Engineer: A tyrosine sits on a loop beside the helix that our nanobody faces. The target is a putative antibiotic synthesis protein from Sodalis praecaptivus: MTADYIRKLIYKIACDTTGEAVEMINASGRLTIPARDAIEFMVRLEALLDCSLGWTRYQPLTISVDELTDIVHRAYHARASAGKAFFSYHP

The starting nanobody, numbered sequentially rather than by an antibody scheme, is: QVQLVESGGGLVQAGGSLRLSCAASGFTVSNYAIAWYRQAPGKEREWVAAIDGKNGYTKYADSVKGRFTISRDNAKNTVYLQMNSLKPEDTAVYYCYVSKERSYWGQGTQVTVSA

Computed backbone of the complex, before any changes:
């Protein structure tokens, strides 16, 4: 799975979850997922990519699309049986 | 060993109700987000509902909001999907899902809603 494909999936899930237009995400280069949407976003992303980002509770997510794409791309290709990175995001 | 076992599916008339159960072993449900997915014949698997780990926050797909309720019983290590006002378009195999070090899926339980 390529980074470009992962980026497209992130956009799709973010738009589905928040109702925000792709063009608005493109203009800012950043994702802003309010706390109410965060569980859907993370669950759908992890299920689709068959990778865990260590998400165990919802919280607001604000992150650049490029940074999240890199994190997911590395996690996807590093699916080791032990020790997954937990990502803690502040509002 | 992580296992998810769904039960409670069946045949029900439109307008009826069912409660699905997802019995979990190998992990504690209150530490993870647990979700229900469904897949109708010839369609892609779709997300239905999720419940957050420790704080219990829930979210639903628009198509089931107001009709379905996800809940959990931590003592039984079990997650539920209460499905009310069922419609024929709710006919699908329902899967329980958790993400730990990787994705885990149950085997699924069939729900069939007749007109």
């Amino acid at each position: 799975m390529t980074a470009d494909y992962i980026r497209k999936l992130i956009y799709k899930i973010a738009c589905d979850t928040t109702g925000e237009a792709v063009e608005m995400i493109n203009a800012s280069g950043r994702l802003t997922i309010p706390a109410r949407d965060a569980i859907e976003f993370m669950v759908r992303l992890e299920a689709l990519l068959d990778c865990s980002l260590g998400w165990t509770r919802y919280q607001p997510l604000t992150i650049s699309v490029d940074e999240l794409t890199d994190i997911v791309h590395r996690a996807y290709h590093a699916r080791a049986s032990a020790g997954k990175a937990f990502f803690s995001y502040h509002p | 060993q992580v296992q998810l076992v769904e039960s409670g599916g069946g045949l029900v008339q439109a307008g009826g109700s069912l409660r699905l159960s997802c019995a979990a072993s190998g992990f504690t449900v209150s530490n993870y987000a647990i979700a229900w997915y469904r897949q109708a014949p010839g369609k892609e698997r779709e997300w239905v509902a999720a419940i957050d780990g420790k704080n219990g926050y829930t979210k639903y797909a628009d198509s089931v909001k107001g009709r379905f309720t996800i809940s959990r019983d931590n003592a039984k290590n079990t997650v539920y999907l209460q499905m009310n006002s069922l419609k024929p378009e709710d006919t699908a195999v329902y899967y329980c899902y958790v993400s730990k070090e990787r994705s885990y899926w149950g085997q699924g339980t069939q729900v069939t809603v007749s007109a």

Analyst: That tyrosine is target Y58. The helix carries hydrophobic I39, V43 and A47 among charged D37, E40 and E46. Every structure and outcome here is computed, with no binding measured.

Engineer: Take K59→R, Y97→L and R102→L. Binder K59 salt-bridges target D37 and E40, Y97 rests on V43 and A47, and R102 grazes D50, S52 and K84.

Analyst: The design comes out far behind in the prediction, with no reliable pose. Arginine keeps the charge but changes its geometry, and leucine lacks the ring. Either could matter.

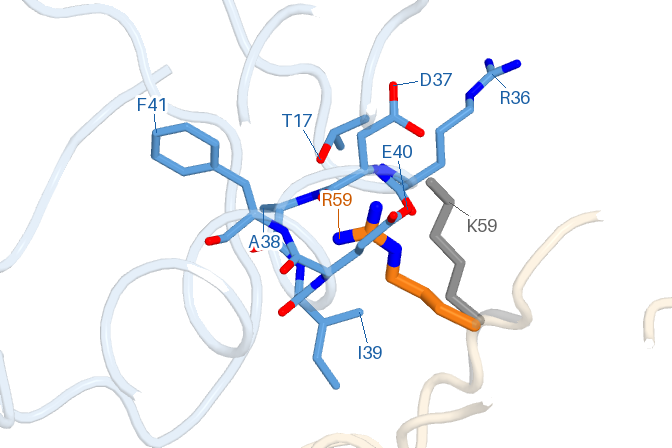
K59→R near target D37 and E40, with old side chains gray, new ones orange and target residues blue. In every panel, a dashed line is a polar contact in that particular model; the text follows the consensus of the predictions, so the two can differ.

Engineer: What about K54→N, at a position without lasting contact, and Y97→R, over target V43 and A47?

Analyst: Together they are predicted to destabilize the complex greatly, leaving its arrangement uncertain. A charge probably suits that hydrophobic patch poorly.

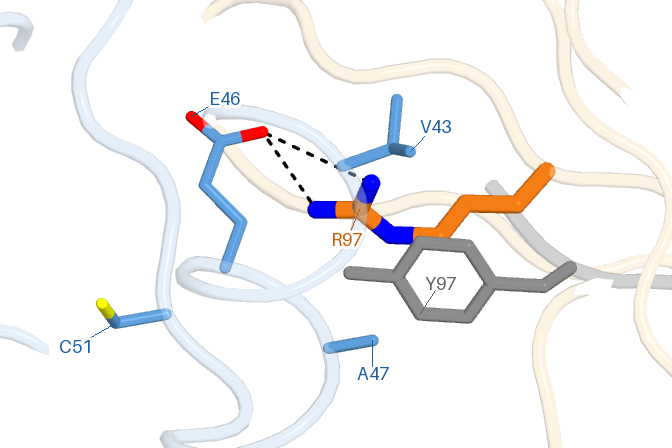
Y97→R beside target V43, E46 and A47.

Engineer: And D52→W with S103→Y? Binder D52 touches target I39 and Y58, while S103 hydrogen-bonds to D50 and the E46 backbone.

Analyst: Far behind in the prediction, without a dependable pose. Two small polar residues become bulky rings, which may not fit.

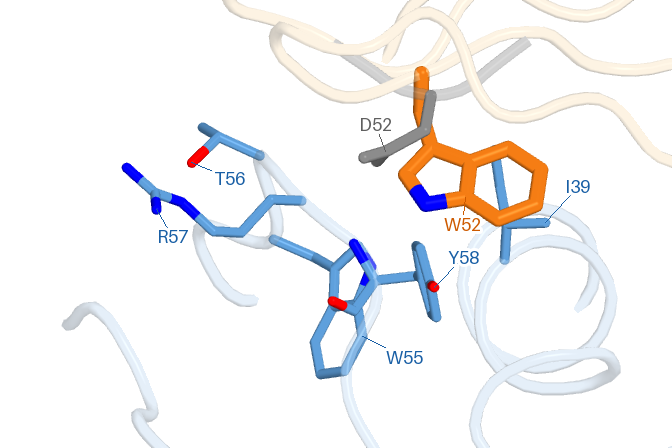
D52→W near target I39 and Y58.

Engineer: Consider Y57→P, S99→K and S103→A. Binder Y57 lies against target Y58, and both serines hydrogen-bond to E46.

Analyst: The prediction puts this far behind and settles on no pose. Both serine hydroxyls go, and proline may distort CDR2.

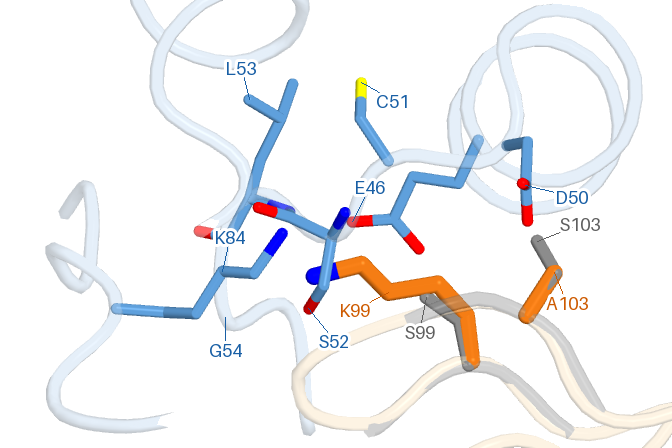
S99→K and S103→A near target E46, D50 and S52.

Engineer: Suppose S103→Y, at target E46 and D50, accompanies Y32→F, where the binder has no stable contact.

Analyst: Predicted destabilization is large, and the pose is unresolved. Both designs with Y103 fare this way, casting suspicion on that ring, though neither isolates it.

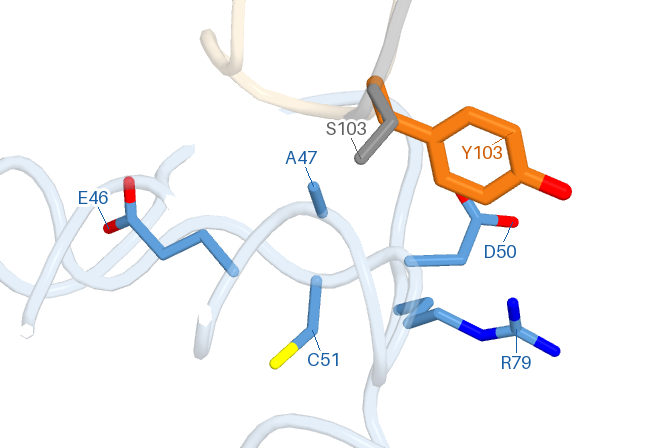
S103→Y near target E46, D50 and C51.

Engineer: How about Y32→L, I51→L, Y57→F and S103→I? Binder Y32 has no regular partner, I51 brushes target I39, Y57 meets Y58, and S103 bonds to E46 and D50.

Analyst: This comes out ahead in the prediction and becomes the incumbent. I103 nestles against target E46, D50 and C51, while F57 shifts to A35 and R36. L32 and L51 touch only lightly. Nonpolar packing may repay the lost hydrogen bonds, but the four edits share the credit.

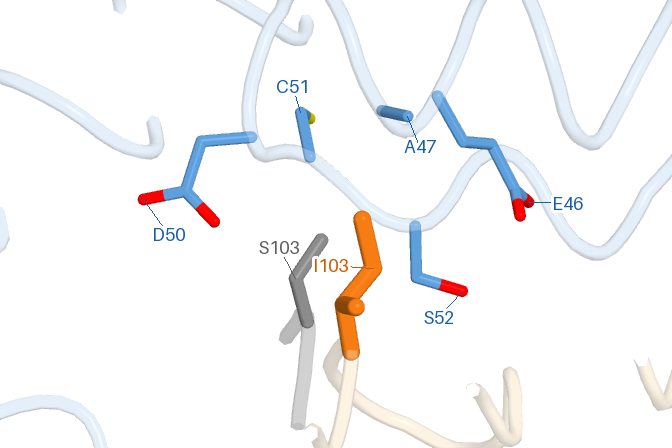
S103→I beside target E46, D50 and C51.

Engineer: From there, take N31→V, A33→V and I103→H. Binder N31 bonds to target Y58 through a backbone hydrogen bond, A33 skims I39 and V43, and I103 holds its new contacts.

Analyst: It falls far behind in the prediction, with no trustworthy pose. A polar ring may substitute poorly for isoleucine.

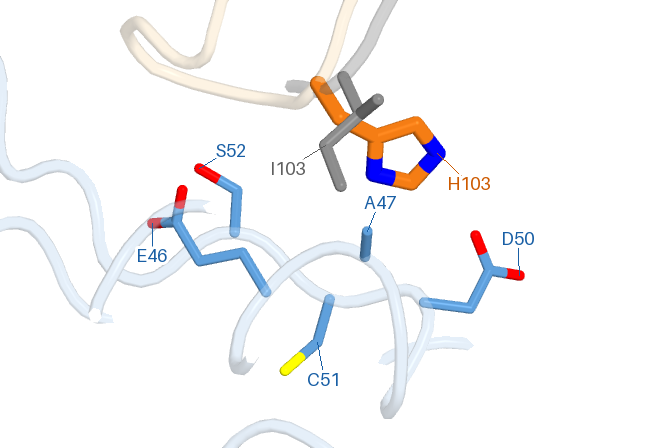
I103→H near target E46, D50 and C51.

Engineer: What of K54→V, R102→W and Y104→D? Binder K54 now leans on target Y58, R102 grazes S52 and F86, and Y104 has no persistent contact.

Analyst: They are predicted to destabilize the complex severely. No clear pose emerges, and those few contacts don't explain why.

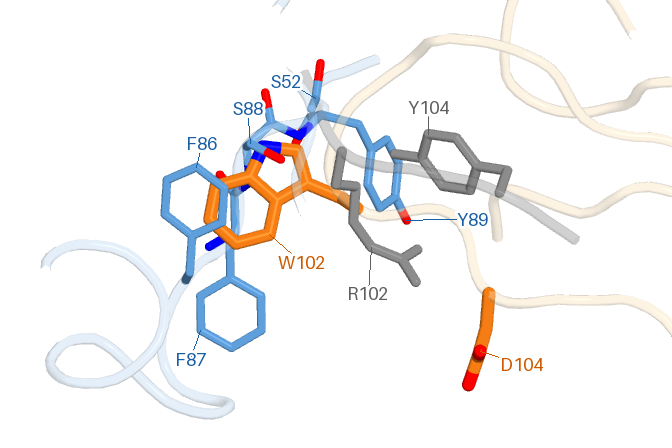
R102→W and Y104→D near target S52 and F86.

Engineer: And N31→D with Y97→Q? Binder N31 has its bond to target Y58, and Y97 covers V43 and A47 while hydrogen-bonding to E46.

Analyst: The pair comes out behind in the prediction. D31 loses its contact, and Q97 hardly reaches V43 and A47. Glutamine probably covers that patch less well than a ring.

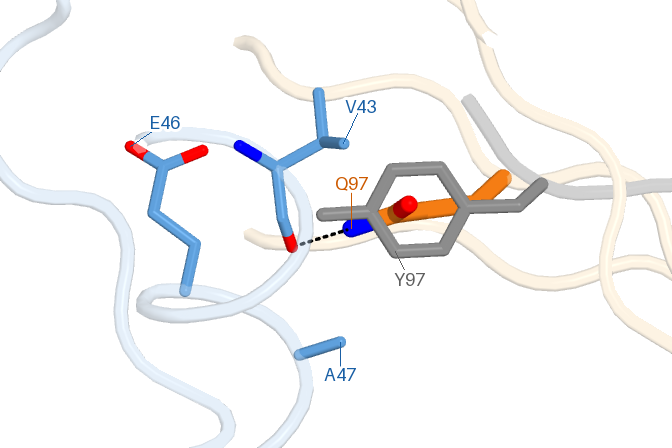
Y97→Q beside target V43, E46 and A47.

Engineer: Take L51→I and R102→N. Binder L51 only brushes target I39, and R102 brushes S52 and F86.

Analyst: The design lands far behind in the prediction. N102 retains just the S52 touch, I51 still brushes I39, and binder D52 stops packing against I39. Such small changes don't account for the drop.

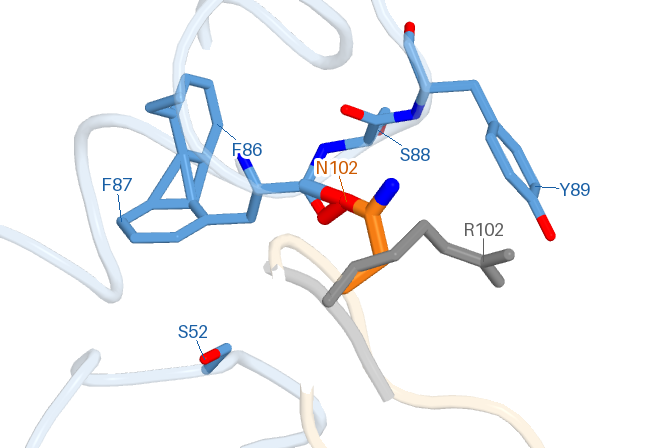
R102→N near target S52 and F86.

Engineer: What about L32→R, G53→E, E101→G and I103→W? The first two positions skim target Y58, E101 skims S52, and I103 sits against E46, D50 and C51.

Analyst: A large predicted destabilization follows, with no credible pose. Tryptophan may crowd its site, and moving glycines may reshape the loops.

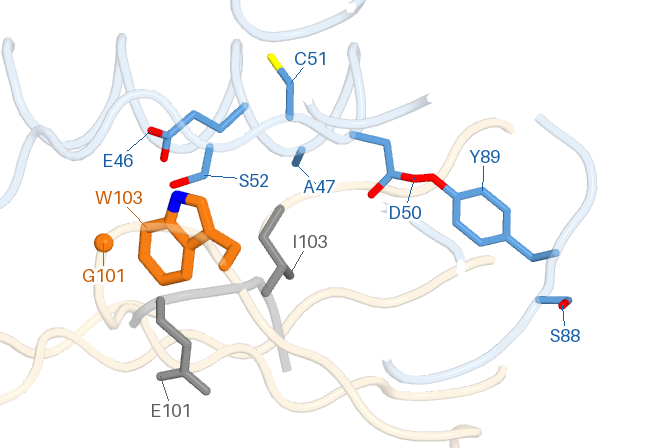
I103→W and E101→G near target E46, D50 and S52.

Engineer: Consider N31→S, A33→V and F57→Y. Binder N31 bonds to target Y58, A33 grazes I39 and V43, and F57 contacts A35 and R36.

Analyst: Behind the incumbent in the prediction. S31 loses the Y58 bond, Y57 keeps only R36, and V33 adds no real packing. Binder Y97 also loses its bond to E46, so several losses may add up.

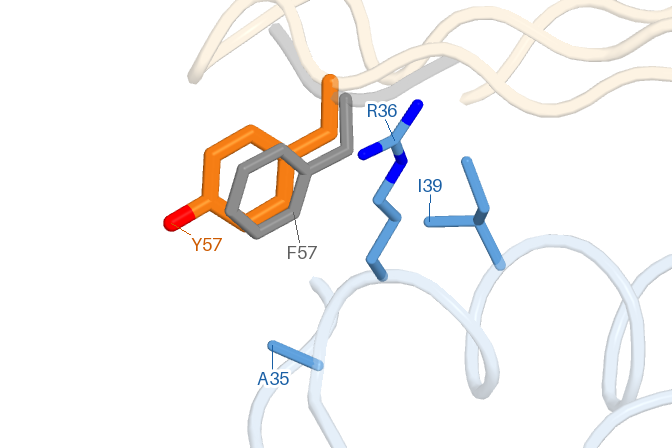
F57→Y beside target A35 and R36.

Engineer: And L51→R, D52→P, E101→R and I103→V? Binder L51 brushes target I39, D52 meets I39 and Y58, E101 brushes S52, and I103 meets E46, D50 and C51.

Analyst: These are predicted to destabilize the complex heavily, and no pose is convincing. Arginine and proline could disrupt CDR2, so valine can't be judged separately.

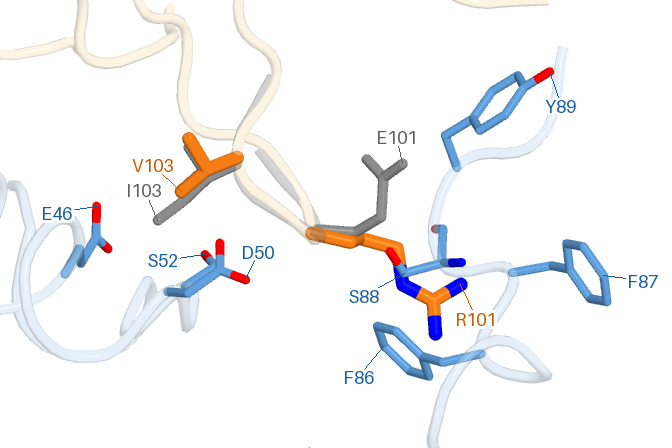
I103→V and E101→R near target E46, D50 and S52.

Engineer: What happens with S99→A and K100→A? Binder S99 hydrogen-bonds to target E46 and S52, and the K100 backbone bonds to S52.

Analyst: The prediction places it behind. A100 keeps the backbone bond, but A99 merely grazes E46 and R57. The missing hydroxyl is the likelier cost.

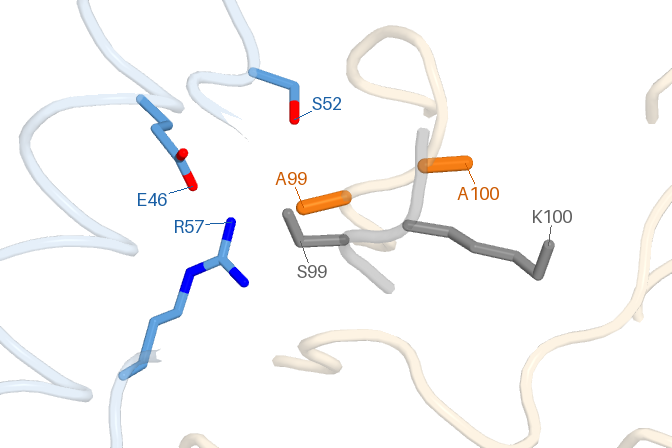
S99→A and K100→A near target E46, S52 and R57.

Engineer: Take A33→R, L51→I and E101→D. All three old residues touch lightly: A33 at target I39 and V43, L51 at I39, and E101 at S52.

Analyst: This is predicted to stabilize the complex, and all three carry forward. R33 lies along target I39, M42, V43 and Y58, salt-bridges E46, and hydrogen-bonds to S52 and the W55 backbone. Its long chain suits the hydrophobic surface and its tip the acid. It probably drives the gain, since I51 and D101 remain marginal contacts, but it isn't isolated.

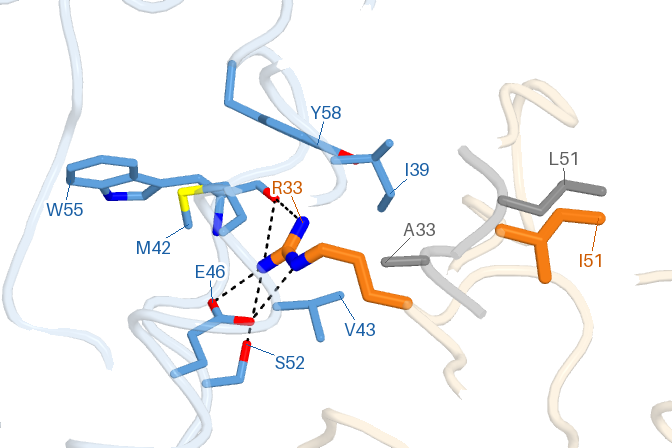
A33→R and L51→I near target I39, M42, V43, E46 and Y58.

Engineer: How about S99→Y and K100→F? Binder S99 bonds to target E46, and K100 pairs backbones with S52.

Analyst: The design trails far behind in the prediction, lacking a firm pose. Two rings may crowd this close polar contact. With the alanine result, that suggests position 99 suits a small hydrogen bonder.

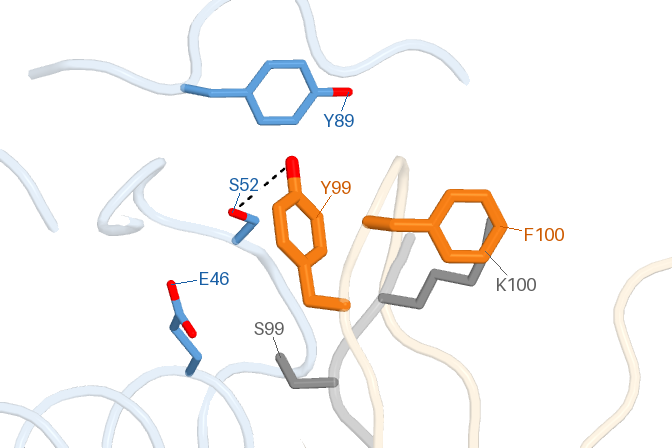
S99→Y and K100→F near target E46 and S52.

Engineer: And F57→L with Y97→W? Binder F57 now touches target A35 and Q59, while Y97 packs against V43 and A47 and bonds to their backbones.

Analyst: It comes out ahead in the prediction and takes over as incumbent. W97 spans target V43, E46 and A47, L57 rests on R36, and the binder's T58 backbone gains a bond to R36. The broader ring plausibly covers the helix better, though leucine may contribute too.

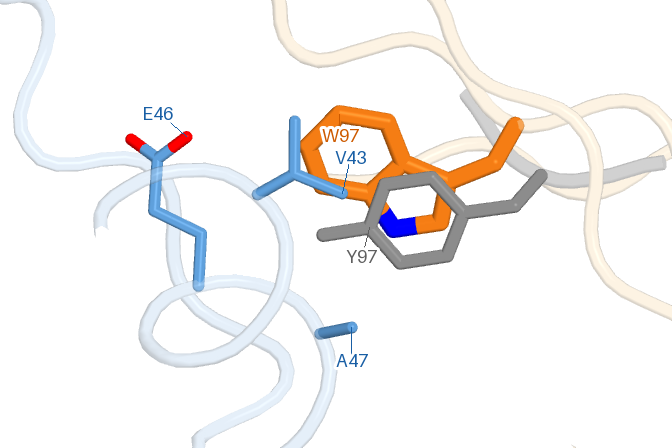
Y97→W beside target V43, E46 and A47.

Engineer: What of R33→M, A50→D and R102→I? Binder R33 engages target M42, V43, E46, W55 and Y58, A50 skims I39 and V43, and R102 skims S52.

Analyst: Predicted destabilization is severe, with no reliable pose. Methionine cannot form the salt bridge, and aspartate puts a charge beside hydrophobic residues. Either could be responsible.

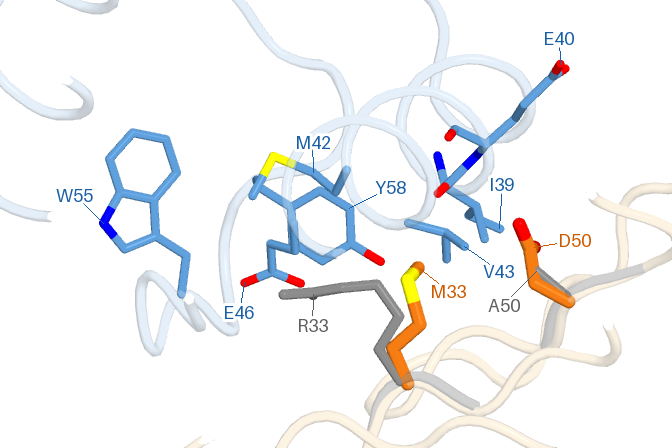
R33→M and A50→D near target I39, V43 and E46.

Engineer: Which design is best overall?

Analyst: The incumbent carrying Y32→L, A33→R, Y57→L, Y97→W, E101→D and S103→I. It is far ahead of the start in the prediction, with a confidently modelled interface: QVQLVESGGGLVQAGGSLRLSCAASGFTVSNLRIAWYRQAPGKEREWVAAIDGKNGLTKYADSVKGRFTISRDNAKNTVYLQMNSLKPEDTAVYYCWVSKDRIYWGQGTQVTVSA

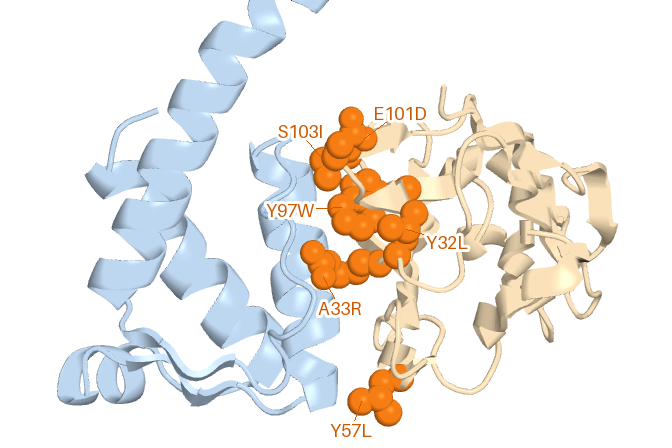
The final complex, with the target pale blue, the binder pale orange and side chains that differ from the start as orange spheres.

Engineer: So what does this target want?

Analyst: The predictions favor covering the helix's hydrophobic face while pairing with its acids. On the binder, that means a large aromatic at 97 over target V43 and A47, arginine at 33 reaching E46, serine at 99 bonding to E46 and S52, and isoleucine at 103 against D50 and C51.

They also favor keeping binder K59 opposite target D37 and E40, D52 beside Y58 and Q59, and a nonpolar residue at 57 against R36. Framework Y37 and W47 pack against the helix throughout the starting and final models.

Designs with rings at binder 52, 99 or 103, nonaromatic residues at 97, prolines in CDR2 or replacements for R102 all come out behind. Because the edits come in groups, these are inferred preferences.